The target is a 3'-5' exoribonuclease from Flavobacteriaceae.

Target sequence: MNISFDLETLGNTHNAPIVQIGACKFENNGNITSTFSRTVIIEDLDNYNLTPDYSTINWWLKQDSEAIEQVFGEYSIKYSLKHALEDFKKWVGNDEFNIWSHASFDPPVLKNNLKAVGIEPFIHYRLFKDLRTLKELAGNPEVKREGKHHVAIDDAIYQAELISKCFKILNYSDRVSSAF

Starting nanobody, numbered sequentially along its chain: QVQLVESGGGSVQAGGSLRLSCAASGYTSDIHVMGWFRQAPGKEREGVAALSTIIKKTYYADSVKGRFTVSLDNAKNTVYLQMNSLKPEDTALYYCAADLIQYENPLPEENYDYWGQGTQVTVSA

A model of the two together, with the target as the first chain:
């Protein structure tokens, strides 16, 4: 079992505040079996020692209006950062998995946001796998983009499709790192 | 919030057909899954069918496979349950439900936060 996750943030450092979490569970063949999305109440982020940056905020103001609306608009149901992360922990569960992302950014950001809200890290660091490395080993394959850029669930699904294509190219065996 | 309104219930003879509708309103873009549930008198509520709005996949309880079909009209934010070859044991109060997270098995009722008021289906012998 694999998890793909993506974070949308208000910063470009590891202490960036999370504004949206998107994730899916998928099998090595690319079959997606579960989906997760949570959008964060921006005002709640003032309660925590997290560091937004103005260049990232300015970058958001230039993105496509549909992405801005889904992440920041009033038509999305929003949660406190803590509640969103508690729901993510519950959704991840206790099954064996590898969890895929841009591992130089998303896992450290997740860890810092968990610490900020007082939630103990719940994913063993060995379970985090890097999509960029996998993609390079598979020869940088391409997958058709169907969702909206910078909407976390759509990015997570795109990543899962890319990862499963890489698995097929590499004849990847279904192994899960120990979580102890 | 998300609001769900069911319609299309009624009485039909065994072997007949009905189509239930569930119109969603409010924060509908956040919905990942919509499901149909039913509760017969004196029984626990059970999952009947579900549709992922993200994955575009359908799920059915074994008791209704091949007889019931769930579908979605995105333009109207409306999910349908087409019920064919109805049996007296299909008699129940049918509920529409929705959730913002899809678990691997979307038929358990505990996975749903938003519920309609229900519509009665009665199948006479």
């Amino acid at each position: 079992m694999n998890i793909s996750f993506d974070l949308e943030t208000l910063g470009n450092t590891h202490n960036a505040p999370i504004v949206q979490i998107g994730a899916c569970k998928f099998e090595n063949n690319g079959n997606i079996t579960s989906t997760f999305s949570r959008t964060v109440i921006i005002e709640d982020l003032d309660n925590y020692n997290l560091t937004p940056d103005y260049s990232t905020i300015n970058w958001w103001l230039k993105q496509d209006s549909e992405a801005i609306e889904q992440v920041f608009g009033e038509y999305s149901i929003k949660y406190s950062l803590k509640h969103a992360l508690e729901d993510f922990k519950k959704w991840v569960g206790n099954d064996e998995f590898n969890i895929w992302s841009h591992a130089s950014f998303d896992p450290p950001v997740l860890k810092n946001n968990l610490k900020a809200v007082g939630i103990e890290p719940f994913i063993h660091y060995r379970l985090f796998k890097d999509l960029r490395t996998l993609k390079e080993l598979a020869g940088n394959p391409e997958v058709k983009r169907e969702g909206k850029h910078h909407v976390a669930i759509d990015d997570a699904i795109y990543q899962a499709e890319l990862i499963s294509k890489c698995f097929k190219i590499l004849n990847y065996s279904d192994r899960v790192s120990s979580a102890f | 919030q998300v609001q769900l309104v069911e319609s299309g219930g009624g009485s039909v003879q065994a072997g007949g057909s009905l189509r239930l509708s569930c119109a969603a309103s409010g924060y509908t873009s956040d919905i990942h899954v919509m499901g149909w549930f039913r509760q017969a008198p004196g029984k626990e509520r059970e999952g009947v069918a579900a549709l992922s709005t993200i994955i575009k996949k359908t799920y059915y309880a074994d008791s209704v496979k091949g007889r019931f079909t769930v579908s979605l009209d995105n333009a109207k934010n409306t999910v349908y349950l087409q019920m064919n070859s109805l049996k007296p044991e299909d008699t129940a109060l049918y509920y529409c439900a929705a959730d913002l997270i899809q678990y691997e098995n979307p038929l358990p009722e505990e996975n749903y936060d938003y519920w309609g008021q229900g519509t009665q289906v009665t199948v006479s012998a």

All structures and binding changes described here are computational predictions, not experimental observations.

The variant L100->F/E104->Y is classified as strongly affinity-reducing in the prediction. In the starting nanobody, these CDR3 residues touch different parts of the target: L100 rests against I77 and Y79 in a loop, and E104 against T33 on a strand. With aromatic rings at both positions, no reliable binding pose emerges. The added bulk may be hard to accommodate, but neither swap can be blamed individually.

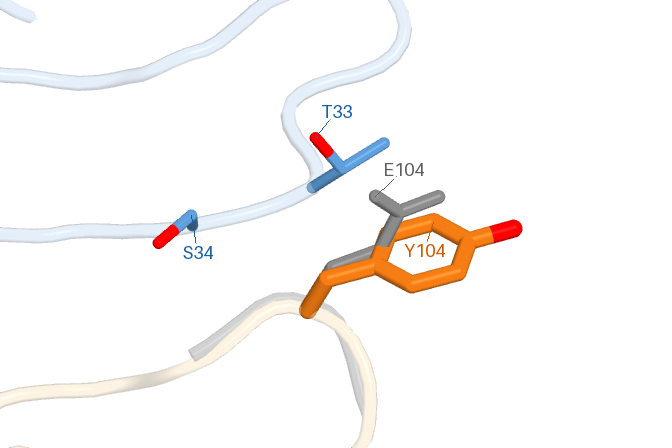
E104->Y, laid onto the earlier design's pose near target T33 and S34, with the old side chain gray, the new one orange and target residues blue. Here and below, any dashes link polar atoms that lie close in one sampled model; only those that persist from model to model count as bonds in the text.

For this binder, E104->K is predicted to be about binding-neutral. The glutamate's packing on target T33 gives way to a backbone hydrogen bond between K104 and target S34, while binder Q102 loses its own bond to S34. One contact seems to stand in for the other, and the tolerated charge reversal suggests that position 104 need not be acidic. The starting design remains the parent sequence, the best so far and the one on which each new variant is built.

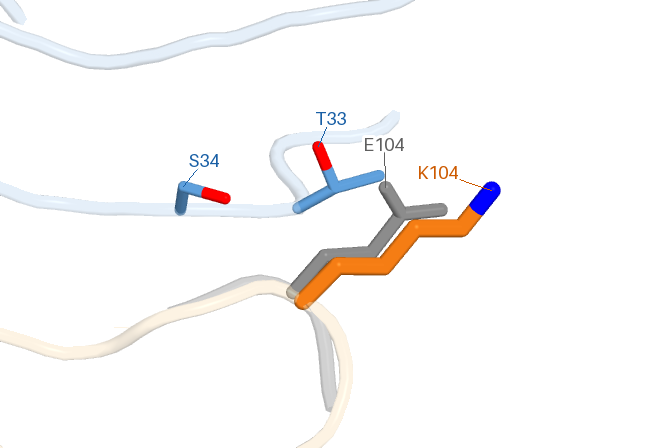
E104->K beside target T33 and S34.

The computed verdict on I55->L/Q102->D is that binding is greatly worsened. In the parent sequence, I55 of CDR2 packs against target I32 and T35, while Q102 of CDR3 makes backbone hydrogen bonds with target S34 and T35. The variant cannot be placed on the target with confidence. Leucine shifts the side chain's branch point and aspartate brings a negative charge close to the strand, so either or both could be responsible.

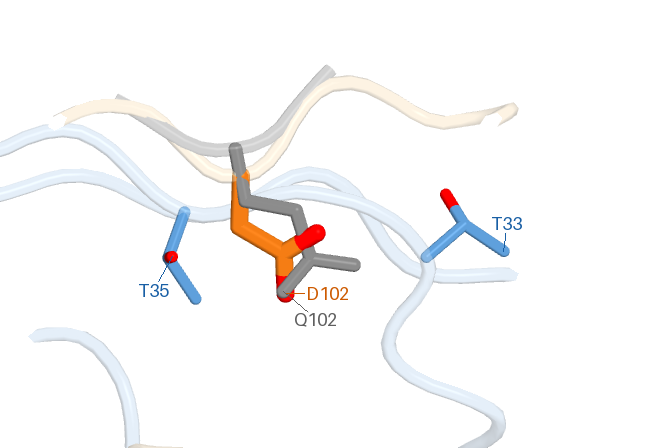
Q102->D with target T33 and T35.

For Q102->D/Y103->D, the call is that predicted binding is sharply down. This variant alters the residue bonded to target S34 and T35 and removes the CDR3 tyrosine that lies against target W91. It yields no dependable pose. Trading aromatic packing for adjacent negative charges, which are costly to shield from water, is a plausible cause. Q102->D is shared with the previous variant, but it is never tested alone.

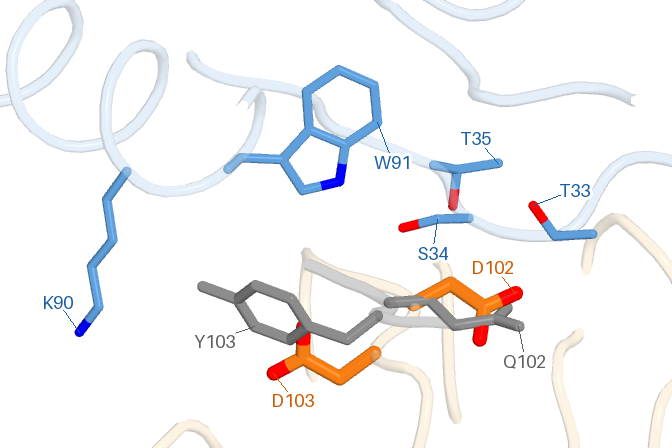
Q102->D/Y103->D among target T33, S34, T35, K90 and W91.

Carrying I55->H/L100->Y, the binder is expected to interact with the target far more weakly than the parent sequence does. Both swaps put a ring with polar atoms where an aliphatic side chain was packed, against target I32 and T35 for position 55 and target I77 and Y79 for position 100. The modelled complex is too uncertain to show which contact suffers.

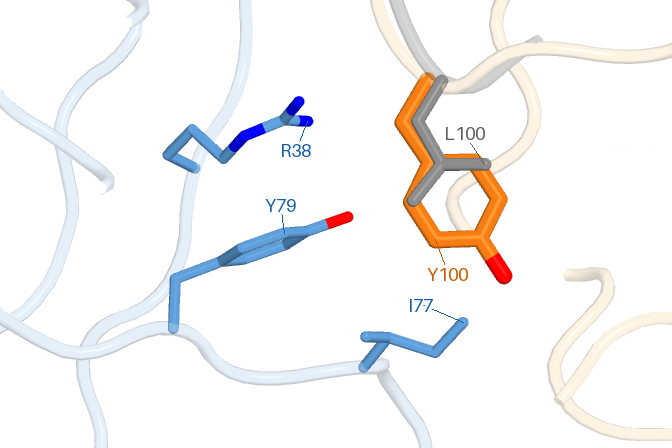
L100->Y near target R38, I77 and Y79.

The variant Y27->F is classified as affinity-enhancing in the prediction. Y27, in CDR1, lies against Y75 and I77 of the target loop. Phenylalanine keeps those contacts and also touches target S76. The only chemical difference is the loss of a hydroxyl that makes no hydrogen bond to the target, so a plain hydrophobic ring probably settles more easily against this loop. The variant becomes the parent sequence.

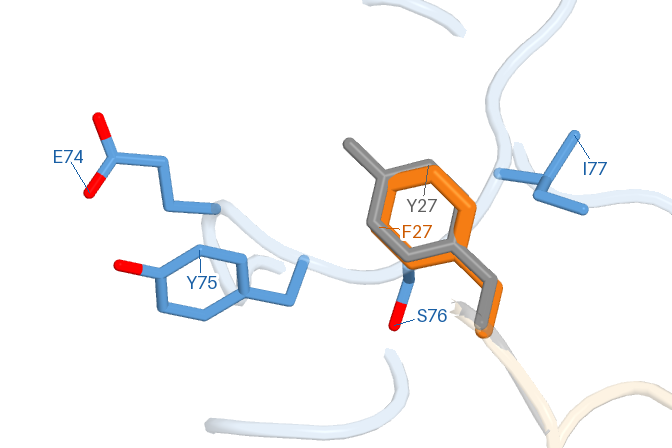
Y27->F alongside target E74, Y75, S76 and I77.

For this binder, I55->H is predicted to hinder binding severely. In the current parent sequence, I55 packs against target I32, a simple contact between hydrocarbon side chains. With histidine there, no credible pose is found, suggesting that a flat, polar ring is a poor substitute. Since the swap is made alone, it could be enough to account for the earlier I55->H/L100->Y result, which therefore says little about tyrosine at 100.

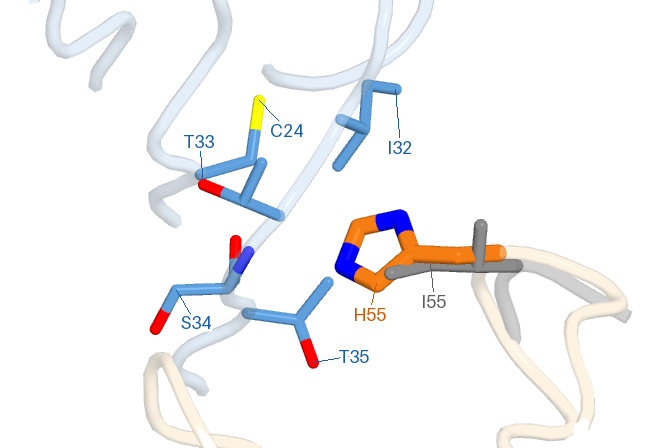
I55->H, laid onto the earlier design's pose, with target C24, I32, T33, S34 and T35.

The computed verdict on I54->R is that binding is worsened. The CDR2 isoleucine packs on target T35, whereas arginine reaches out to form a salt bridge with target D154. Binder K57 also gains hydrogen bonds to target N31 and the backbone of target I32, but binder I101 loses its packing on target W91. The new polar contacts apparently do not repay the lost packing, perhaps because exposed charged groups already interact well with water.

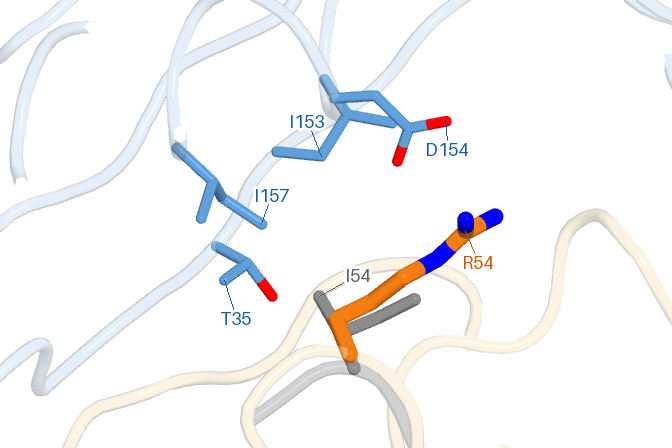
I54->R with target T35, I153, D154 and I157.

For F27->H, the call is that predicted binding is down. Histidine retains the phenylalanine's contacts with target Y75, S76 and I77, and even adds a hydrogen bond to the backbone of Y75. On contacts alone it would look like a gain. Taken with the tyrosine comparison, however, it suggests that this site prefers a nonpolar ring, and that the new bond does not offset the cost of burying polar atoms.

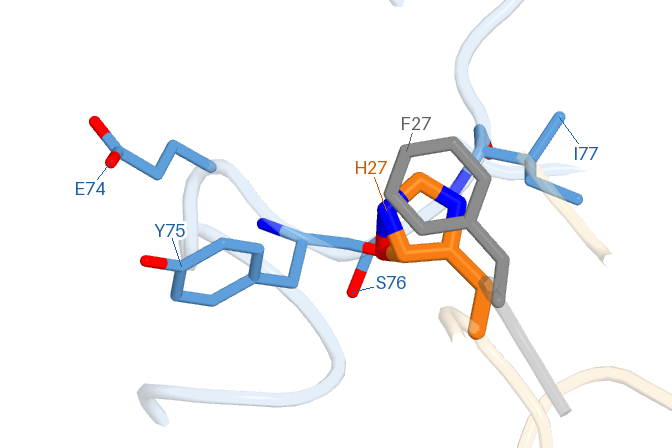
F27->H against target E74, Y75, S76 and I77.

Carrying I54->V/Y114->K, the binder forms a modelled interaction that is weaker than that of the parent sequence. Valine still touches target T35, and K114 in CDR3 packs on target I77, which the tyrosine only grazed. Elsewhere, binder V2 meets target I77, binder D99 forms a salt bridge with target R38, and binder L100 pairs its backbone with that of target S37. Binder D30 loses its hydrogen bond to the backbone of target I77. These mostly added contacts do not explain the decline, and the two swaps cannot be separated.

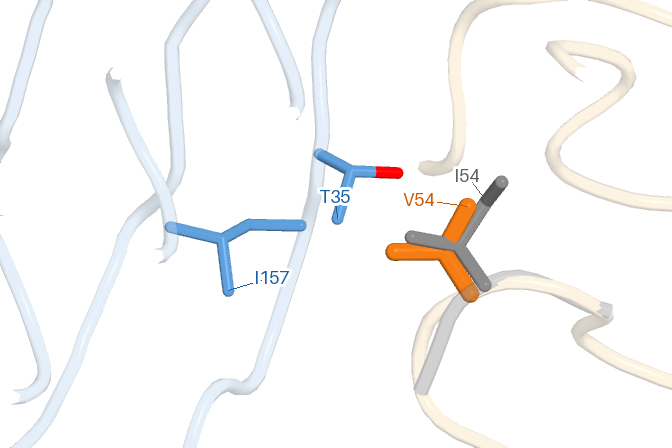
I54->V near target T35 and I157.

The variant L100->P is classified as affinity-reducing in the prediction. Leucine packs on target I77, while proline merely brushes target S37, R38 and Y79. Binder D30 gains packing on target I77 and binder Q102 a hydrogen bond to the backbone of target T33, evidently without making up the difference. Proline has little reach, restricts the backbone and lacks an amide hydrogen, all likely drawbacks beside a target strand.

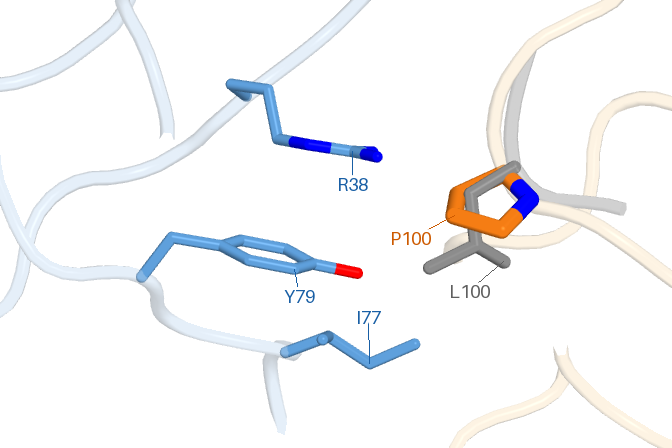
L100->P with target R38, I77 and Y79.

For this binder, E104->T is predicted to hinder binding. Glutamate lies against target T33, but the shorter threonine makes only glancing contact with T33 and S34. Since lysine was tolerated here, length and flexibility seem to matter more than the sign of the charge.

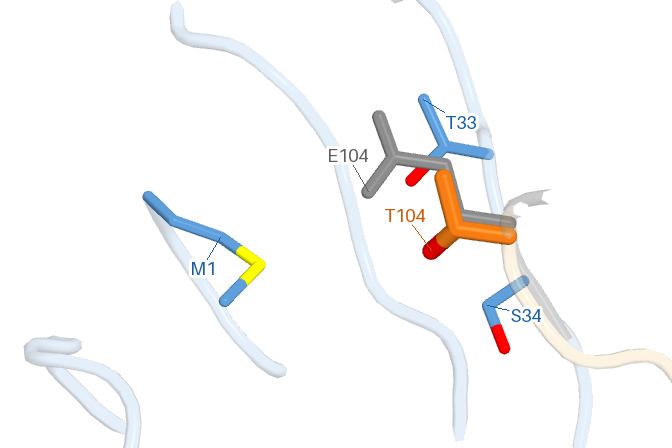
E104->T near target M1, T33 and S34.

The computed verdict on L100->Q is that binding is greatly improved. Glutamine keeps the leucine's contact with target I77, adds packing on target S37 and forms a backbone-to-backbone hydrogen bond with S37. Around it, binder D99 gains a salt bridge with target R38, binder V2 packs on target I77, and binder I101 reaches target D87. CDR1 gives up some contact: F27 leaves target Y75 and S76, and D30 loses its bond to the backbone of target I77.

A slim, flexible side chain may let CDR3 lie closer along the target strand, in a way that proline would not. Still, several of the same contacts appeared with I54->V/Y114->K, so they cannot be the whole explanation. This variant takes over as the parent sequence.

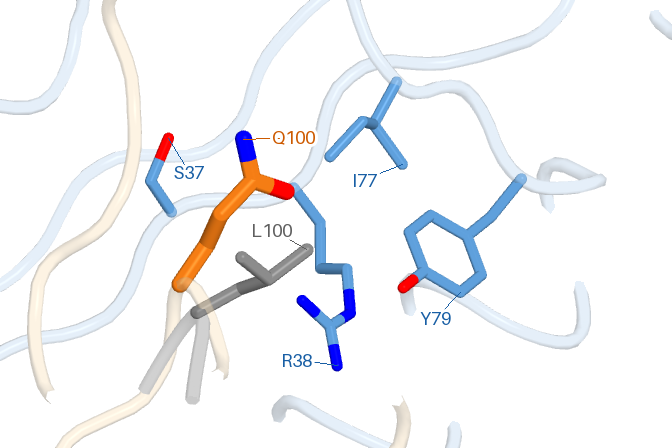
L100->Q among target S37, R38, I77 and Y79.

For D30->N/I31->L, the call is that predicted binding is up. Neither CDR1 position has much direct contact: D30 just brushes target Q70 and N30 has no lasting partner, while I31 has none and L31 lightly touches target I77. Binder T28 gains packing on target E69, and binder E104 loses a hydrogen bond it was making to target T33. Removing a negative charge near the acidic E69 could help, as could a subtle reshaping of CDR1, but neither swap can be credited alone. Both enter the parent sequence.

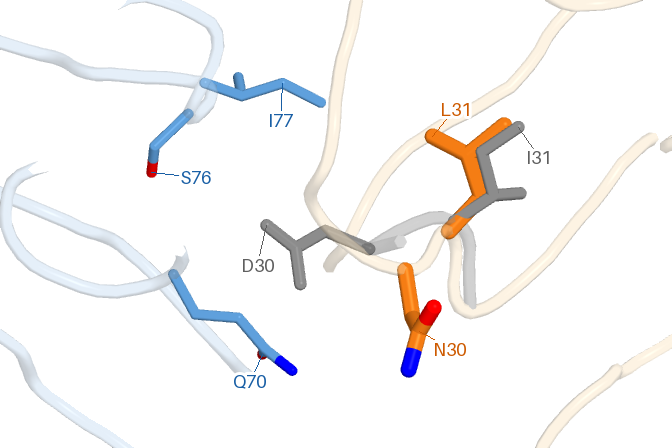
D30->N/I31->L near target Q70, S76 and I77.

Carrying S29->R, the binder is expected to interact more weakly than the parent sequence does. This CDR1 serine hydrogen-bonds to target S76 and to the backbone of target I77, and also packs on I77. Arginine keeps none of these contacts, and the only gain is binder T28 touching target S76. The site appears to suit a small hydroxyl side chain that can tuck in close to the loop.

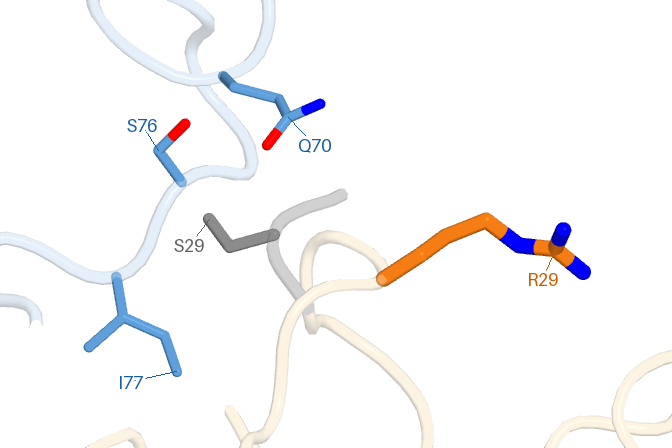
S29->R with target Q70, S76 and I77.

The variant Q102->S is classified as roughly affinity-neutral in the prediction. Serine preserves the glutamine's backbone hydrogen bonds with target S34 and T35. Because these bonds use the binder's main chain, a much shorter neutral side chain can apparently serve equally well. The parent sequence keeps Q102.

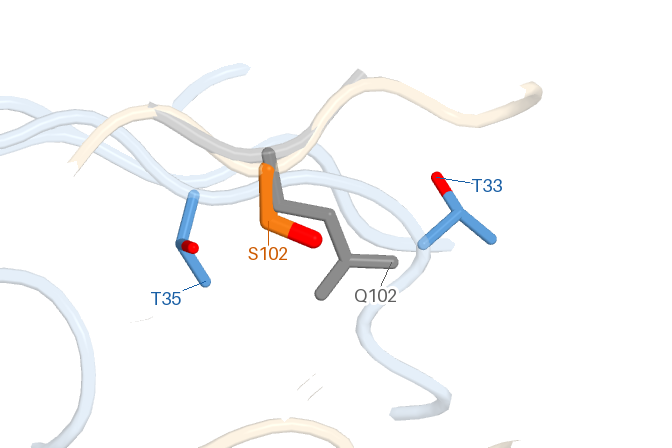
Q102->S beside target T33 and T35.

The best design overall carries Y27->F/D30->N/I31->L/L100->Q. Its interface is modelled with confidence, and it is predicted to bind far better than the starting nanobody.

Final sequence: QVQLVESGGGSVQAGGSLRLSCAASGFTSNLHVMGWFRQAPGKEREGVAALSTIIKKTYYADSVKGRFTVSLDNAKNTVYLQMNSLKPEDTALYYCAADQIQYENPLPEENYDYWGQGTQVTVSA

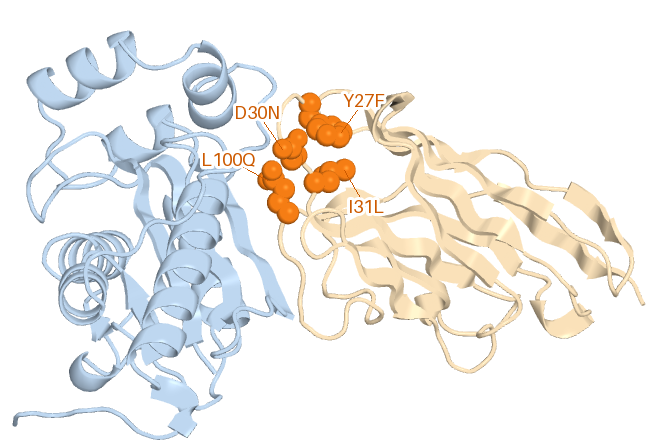
The whole final complex, with the target pale blue, the binder pale orange and the side chains that differ from the start as orange spheres.

The predictions favor a binder whose CDR3 runs along the target strand from S34 to R38, with backbone hydrogen bonds from positions 100 and 102. Glutamine is the best residue tried at 100, and either glutamine or serine serves at 102. A long, flexible side chain of either charge is preferred to threonine at 104. In the final model, binder I101 packs on target F36, R38, D87 and W91, binder Y103 also covers W91, and binder D99 and D113 form salt bridges with target R38. Binder H32 packs on the strand and hydrogen-bonds to target T35. These last contacts are not tested by single swaps.

The other anchor is the target loop around I77, which is met by binder V2, F27, S29, Q100 and Y114. Here the predictions favor a nonpolar ring at 27, a small hydrogen-bonding serine at 29, and N30 and L31 as a pair, with binder T28 bonding to target E69 and Y75. In CDR2, they favor keeping isoleucine at 54 and 55 against target I32, T33 and T35.

They argue against histidine at 27 or 55, arginine at 29 or 54, and proline at 100. Aromatic rings at 100 and 104 and aspartates at 102 and 103 are also suspect, though seen only in combinations. On this surface, an added hydrogen bond or salt bridge does not reliably raise predicted affinity, especially when it replaces a well-fitted hydrophobic side chain.